Researcher: This site on YfaZ, from Gammaproteobacteria, mixes hydrophobic side chains with many charged ones, so a nanobody has to cover greasy surface without stranding charges away from water.

The target is: MPTSANDIELAISNDMIDLRFRAEYERDFSGTFAFLHADFKDIESDQVSYGFETRGQIENVIVKLGSRLFFIDAGRADGFGAALGVGAEAFIVEKVSATGQFYYSPQIITGGDLESTLDAEVRVNYQLIENGALFIGYRVYEIDAEKGGSVDIYDDPYLGIKFTF

The starting nanobody is: DVQLVESGGGVVQPGGSLRLSCVASGYTVYPQLFGWYRQAPGKEREKVAHIAANGSTDYADSAKGRFTISRDESKNTVYLQMNSLRPEDTAAYYCRAIYALGDYPYWGQGTLVTVSS

Co-folded model of the target and the binder:
């Protein structure tokens, strides 16, 4: 019997690999460590991040509120910052759910070459085995840089897997 | 830690009724899928009924028309009202909860229902 719900996720596409480790420590509170590598439209990016999320519920929808710290190297858009975000999950049917999240980092809490960041995604998830799911999703990750305007880190679909332990 | 505690089992005569309860603790959120399975001696564990967070219900054919699943979100509790009980409903009844897709389901320890003369 698991004493807490921890998971690992791997998301991939032709242009992206994203690995996330989530640990849940107490009632509805978790931390996530993540690695992102993207090579999108000739811009190679690497990011590490760590964040916290708290979970609540509005009717039949799980809602999440979170924060994260990150470092990113995206060629001309290198930097670090803090981001705040929200997320949601709702079951569509017994083995299928939809999830989404949105994280934003305004200039006041960014550094380096960054002015702001926006990282959003949606997924459809399918329970494949008791402790595992497949998902397909779409992610938009944009950075506004101090010089050179907007940089698209990723803007495409992806697929992936999740295991809980 | 998450715990599911069943109650309400017992011995009843054919045609009788029982109401099973299962209380979930450990999280403040209500399970996204909450329900009941049963296992009779020498048989595989089988679904009886589930209720989703959006209120939709799903029943096994053997339960339709006789059993009703319901919930009380404020108490993190799911109920199974079992009417017109038959000897073949004799089994250990287990509560099952899923909080997120892809997670291990949580199981209770079970409550015994015996239908006999």
């Amino acid at each position: 019997m698991p004493t807490s719900a921890n998971d690992i996720e791997l998301a991939i596409s032709n242009d992206m690999i994203d690995l996330r480790f989530r640990a849940e420590y107490e009632r509805d509170f978790s931390g996530t460590f993540a690695f992102l590598h993207a090579d999108f439209k000739d811009i190679e990016s690497d990011q590490v991040s760590y964040g916290f999320e708290t979970r609540g519920q509005i009717e039949n929808v799980i809602v999440k509120l979170g924060s994260r710290l990150f470092f990113i190297d995206a060629g001309r858009a290198d930097g670090f910052g803090a981001a705040l975000g929200v997320g949601a999950e709702a079951f569509i049917v017994e083995k299928v759910s939809a999830t989404g999240q949105f994280y934003y980092s305004p200039q006041i809490i960014t550094g380096g070459d960054l002015e702001s960041t926006l990282d959003a995604e949606v997924r459809v998830n399918y329970q494949l085995i008791e402790n595992g799911a497949l998902f397909i999703g779409y992610r938009v990750y944009e950075i506004d840089a101090e010089k050179g305007g907007s940089v698209d880190i990723y803007d495409d679909p992806y697929l992936g897997i999740k295991f809980t332990f | 830690d998450v715990q599911l505690v069943e109650s309400g089992g017992g011995v009843v005569q054919p045609g009788g009724s029982l109401r099973l309860s299962c209380v979930a603790s450990g999280y403040t959120v209500y399970p996204q899928l909450f329900g009941w399975y049963r296992q009779a001696p020498g048989k595989e564990r089988e679904k009886v009924a589930h209720i989703a967070a959006n209120g939709s219900t799903d029943y096994a054919d053997s339960a339709k028309g006789r059993f009703t699943i319901s919930r009380d979100e404020s108490k993190n509790t799911v109920y199974l009202q079992m009417n017109s009980l038959r000897p073949e409903d004799t089994a250990a009844y287990y509560c099952r909860a899923i909080y997120a897709l892809g997670d291990y389901p949580y199981w209770g320890q079970g409550t015994l229902v015996t239908v006999s003369s």

Modeller: All structures and outcomes here are computed predictions, not laboratory measurements. Numbering is sequential along each chain, with no antibody scheme.

Researcher: Q32L would impair recognition of the target. True?

Modeller: True, predicted recognition falls sharply. Gln32 in CDR1 rests against target Ile62 and Phe91. Leucine looks suited to those neighbours, yet the mutant has no reliable pose, so the amide may matter.

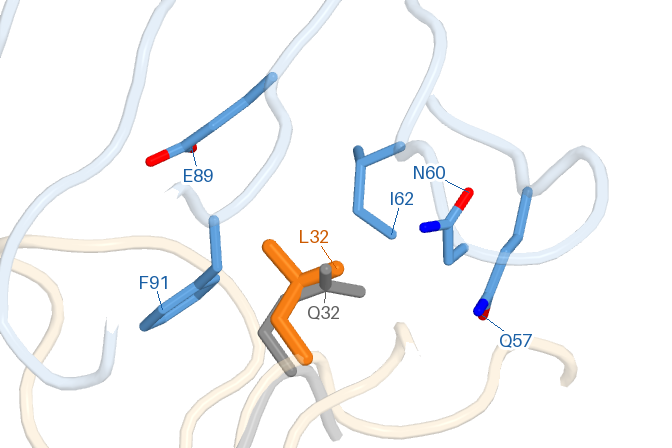
Q32L beside target Ile62 and Phe91, with the old side chain gray, the new one orange and target residues blue. Each close-up shows one of several predicted models, with close polar atoms joined by dashes; the description keeps to bonds found in a majority of the models.

Researcher: What does Y27F do to binding?

Modeller: It impairs predicted binding. Tyr27 in CDR1 lies against target Glu24 and Asp28, hydrogen-bonding to the former. Phenylalanine lacks the hydroxyl, which may be why the placement becomes uncertain.

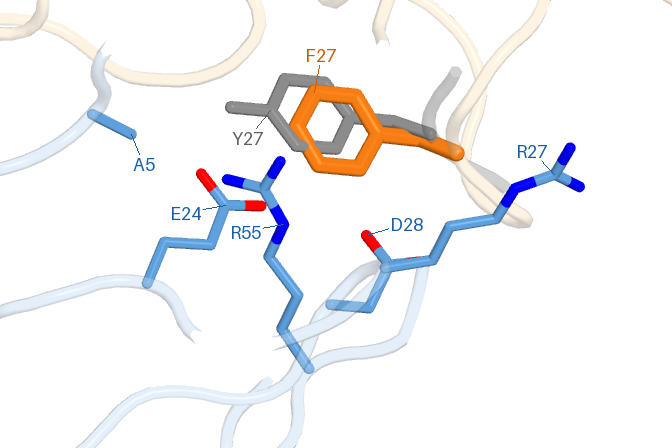
Y27F near target Glu24 and Asp28.

Researcher: Is V29F an upgrade?

Modeller: No, a predicted downgrade. Val29 in CDR1 nestles against target Arg55, Gly56, Gln57 and Ile62. No convincing pose emerges with phenylalanine, perhaps because the ring is too bulky.

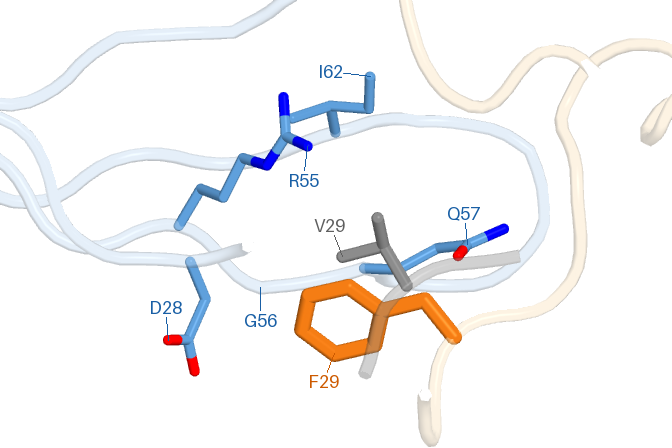
V29F beside target Arg55, Gly56, Gln57 and Ile62.

Researcher: Q32S would weaken recognition. True?

Modeller: True, and the predicted loss is large, with no dependable pose. Serine is polar but probably too short to reach target Ile62 and Phe91. Alongside leucine, this suggests glutamine supplies both reach and polarity.

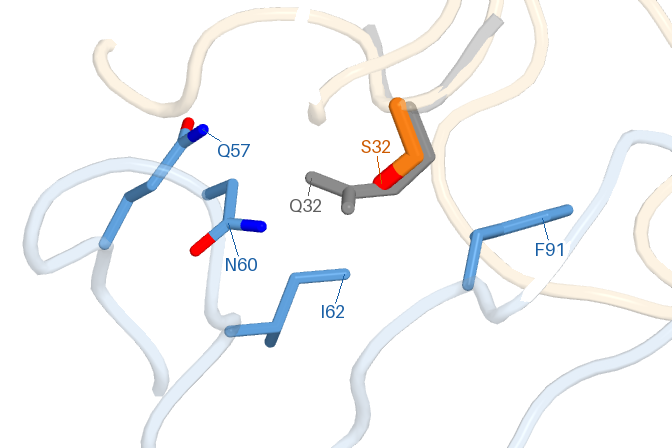
Q32S near target Gln57, Ile62 and Phe91.

Researcher: Explain what V29F/D103H does.

Modeller: It greatly impairs modelled binding and leaves the pose unresolved. Asp103 in CDR3 forms a salt bridge with target Lys162 and a hydrogen bond with Thr164. Histidine removes the negative charge, plausibly compounding the cost of V29F.

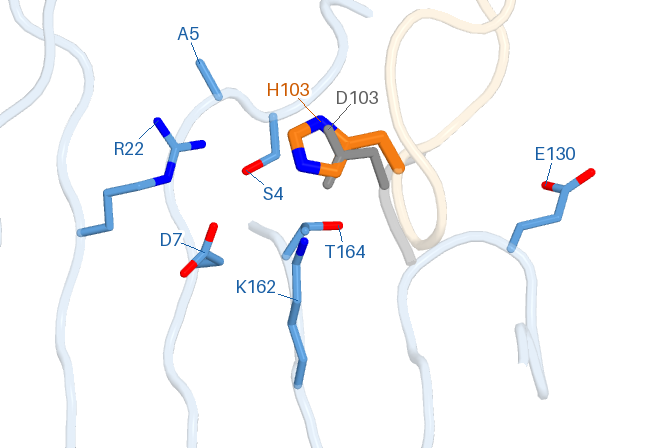
D103H near target Lys162 and Thr164.

Researcher: Is Y27K/D103Y an upgrade?

Modeller: No, a computed downgrade, without a trustworthy pose. The binder gives up its ring beside target Glu24 and its charge beside target Lys162. Either loss could be responsible.

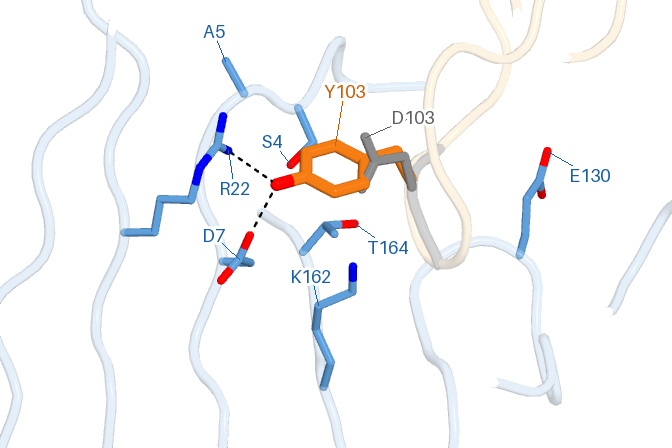
D103Y near target Lys162 and Thr164.

Researcher: A100S would impair recognition. True?

Modeller: Not true; predicted recognition improves greatly. Ala100 in CDR3 only grazes target Glu89, Phe91 and Lys162. Serine hydrogen-bonds to Glu89, and the backbone of binder Leu101 gains a bond to it too. A small hydroxyl seems to satisfy this acid without crowding it. This mutant becomes the current lead.

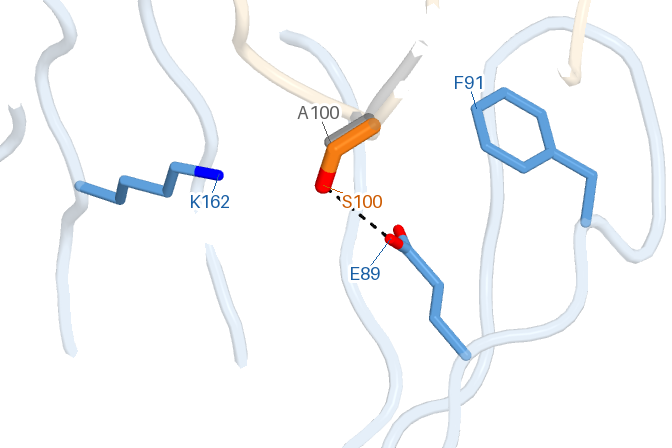
A100S beside target Glu89, Phe91 and Lys162.

Researcher: What does V29N/Y99N do to that lead?

Modeller: It severely impairs predicted binding, and no clear pose remains. Asparagine puts a polar group where binder Val29 provides packing, while CDR3 loses Tyr99, which only brushes target Arg55, Ile62 and Glu89. That ring might support the loop, but the effects cannot be separated.

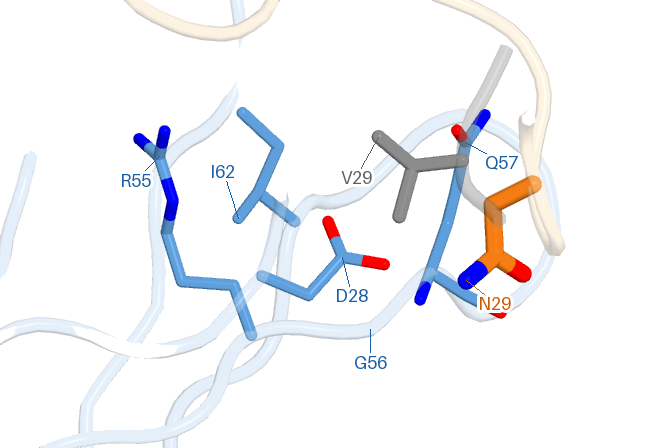
V29N near target Arg55, Gln57 and Ile62.

Researcher: Is G26D/P105D an upgrade?

Modeller: No, a large predicted downgrade, with uncertain placement. Gly26 in CDR1 skims target Arg27, and Pro105 in CDR3 leans on target Glu130. Aspartate could repel that glutamate, and replacing glycine or proline may alter loop shape.

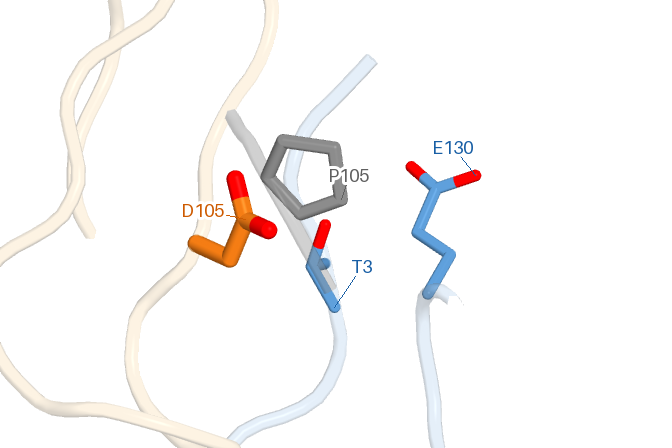
P105D near target Thr3 and Glu130.

Researcher: G102D/Y104H would impair recognition. True?

Modeller: True, modelled recognition declines. Gly102 in CDR3 makes backbone hydrogen bonds to target Gly132 and Thr164. Aspartate trades these for salt bridges with target Lys64 and Lys162, but also approaches the acids Asp7, Glu9 and Glu89. At binder position 104, histidine keeps tyrosine's contact with target Thr164 and loses Pro2, Glu130 and Asn131. The new bridges apparently cannot compensate.

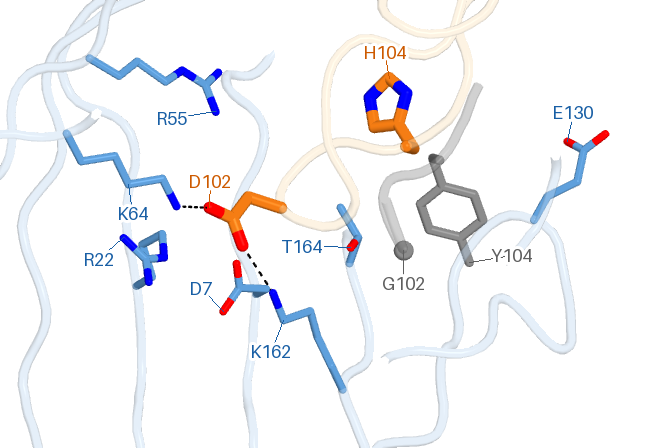
G102D/Y104H, with the old binder laid onto the new pose, near target Asp7, Lys64, Lys162 and Thr164.

Researcher: Explain what L33I/H50Y does.

Modeller: It enhances predicted binding. Ile33 in CDR1 keeps leucine's contacts with target Phe91 and Glu94, and Tyr50 in CDR2 rests on Glu94 as histidine does. The differences lie around them: binder Arg96 gains a salt bridge to Glu94, binder Asp58 no longer sits close to that acid, and binder Ile98 meets Phe91. Better charge pairing may explain the gain. Both swaps join A100S in the current lead.

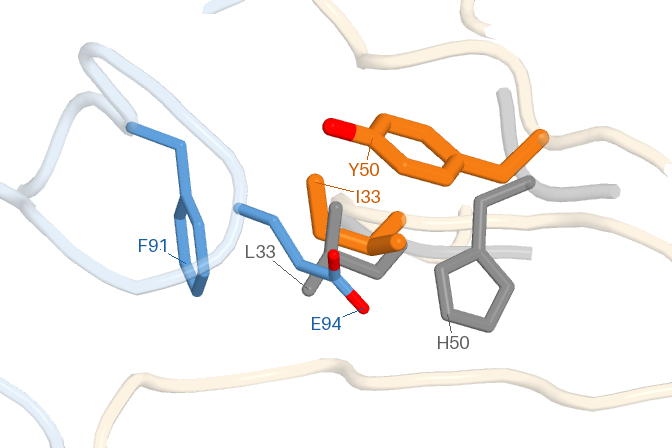
L33I/H50Y beside target Phe91 and Glu94.

Researcher: Is Y50H/G102D an upgrade over that?

Modeller: No, a predicted downgrade. The restored His50 hydrogen-bonds to target Glu94, but Asp102 again loses glycine's backbone bonds, pairing with target Lys64 and Lys162 while nearing Asp7 and Glu89. The pose shifts, and binder Tyr27 leaves target Glu24. Suspicion falls on G102D, though no mutant isolates it.

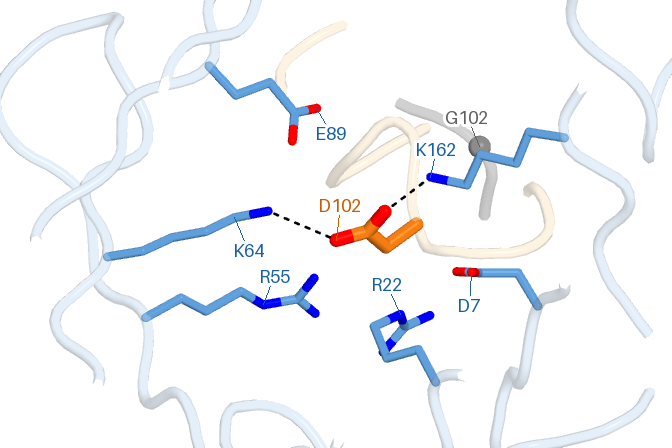
G102D, with the old binder laid onto the new pose, near target Asp7, Lys64, Glu89 and Lys162.

Researcher: G26R would impair recognition. True?

Modeller: True, recognition is predicted to suffer. Where glycine makes little contact, arginine gains a salt bridge with target Glu24 and a backbone hydrogen bond to Arg27. These contacts do not explain the decline.

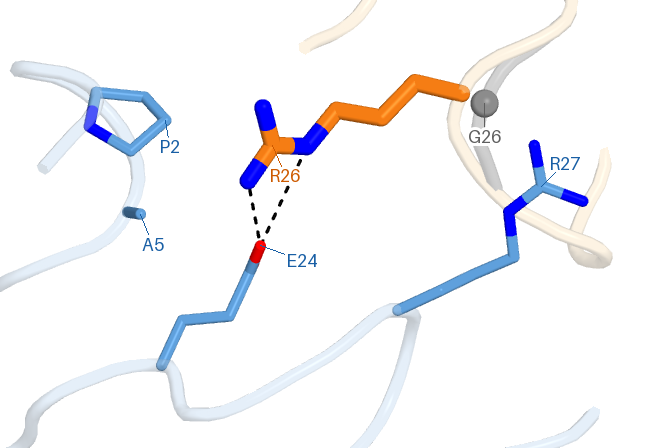
G26R near target Glu24 and Arg27.

Researcher: What does Y27F do in the current lead?

Modeller: It impairs computed binding here too. The ring still touches target Glu24 and Asp28, but loses the hydrogen bond to Glu24 and its contact with Arg27. That strengthens the case for the hydroxyl.

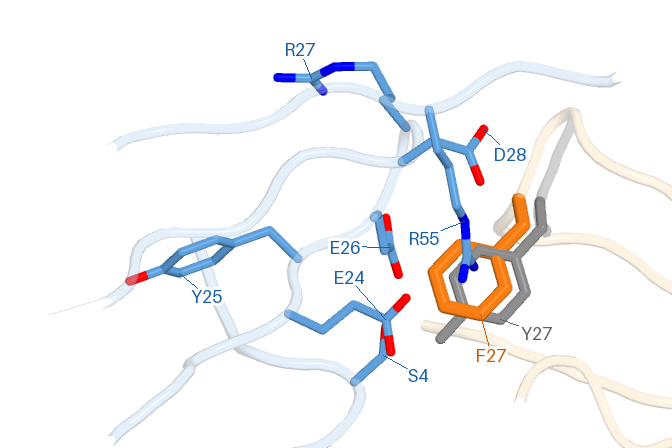
Y27F beside target Glu24, Arg27 and Asp28.

Researcher: Is Y27F/G102P an upgrade?

Modeller: No, a modelled downgrade. The bond to target Glu24 disappears again. Proline fits against target Gly132, Thr164 and their neighbours, but has no backbone NH, and glycine's hydrogen bonds vanish. Binder Leu101 also loses its bond to target Lys162, and binder Arg96 its bridge to target Glu94. Proline's own share of the cost is unclear.

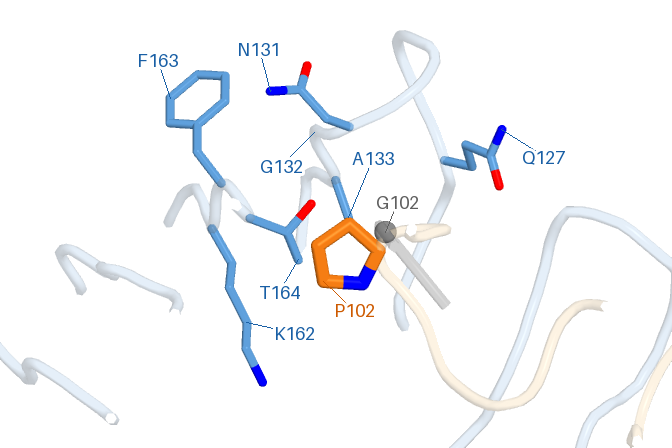
G102P near target Gly132, Lys162 and Thr164.

Researcher: T28M/L101V would impair recognition. True?

Modeller: Not true; predicted recognition improves, and both swaps are kept. Met28 in CDR1 retains the backbone bond to target Asp28 and replaces threonine's side-chain bond with packing. Val101 in CDR3 loses target Lys95 but still contacts Phe91, Val96, Ser97 and Asn125 through Gln127, with backbone bonds to Glu89 and Lys162 intact. Binder Gly26 gains a bond to target Arg27, and binder Tyr30 one to the backbone of target Glu59. CDR1 may settle more closely, but neither swap alone can be credited.

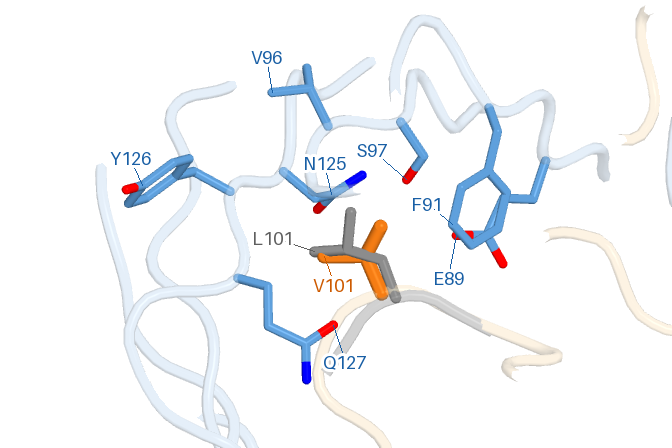
L101V among target Phe91, Val96, Ser97 and Tyr126.

Researcher: Which design is best overall?

Modeller: The one carrying T28M/L33I/H50Y/A100S/L101V. It has a confidently modelled interface and is predicted to bind far better than the start.

Its sequence is: DVQLVESGGGVVQPGGSLRLSCVASGYMVYPQIFGWYRQAPGKEREKVAYIAANGSTDYADSAKGRFTISRDESKNTVYLQMNSLRPEDTAAYYCRAIYSVGDYPYWGQGTLVTVSS

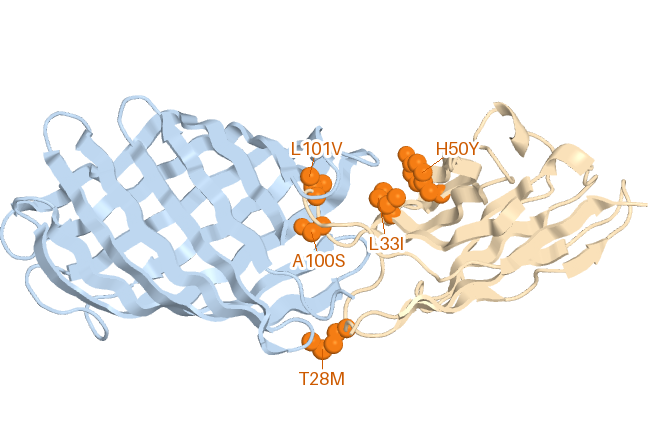
The final complex, with the target pale blue, the binder pale orange and side chains that differ from the start as orange spheres.

Researcher: What does this target want from a binder?

Modeller: The predictions favor a CDR3 with a small hydroxyl at 100 for target Glu89, an aliphatic side chain at 101 against target Phe91, glycine at 102 for backbone pairing, and aspartate at 103 for target Lys162. In CDR1 they favor Tyr27 with its hydroxyl, compact Val29 and the long, polar Gln32. Binder Ile33 and Tyr50 are favored together around target Glu94, with binder Arg96 supplying the countercharge, and Met28 and Val101 are likewise supported only as a pair.

They disfavor replacing binder Gly26, putting a ring at 29, and the combinations that bring new acids near the target's own or give up Gly102's backbone bonds. An extra salt bridge is no guarantee of better predicted binding.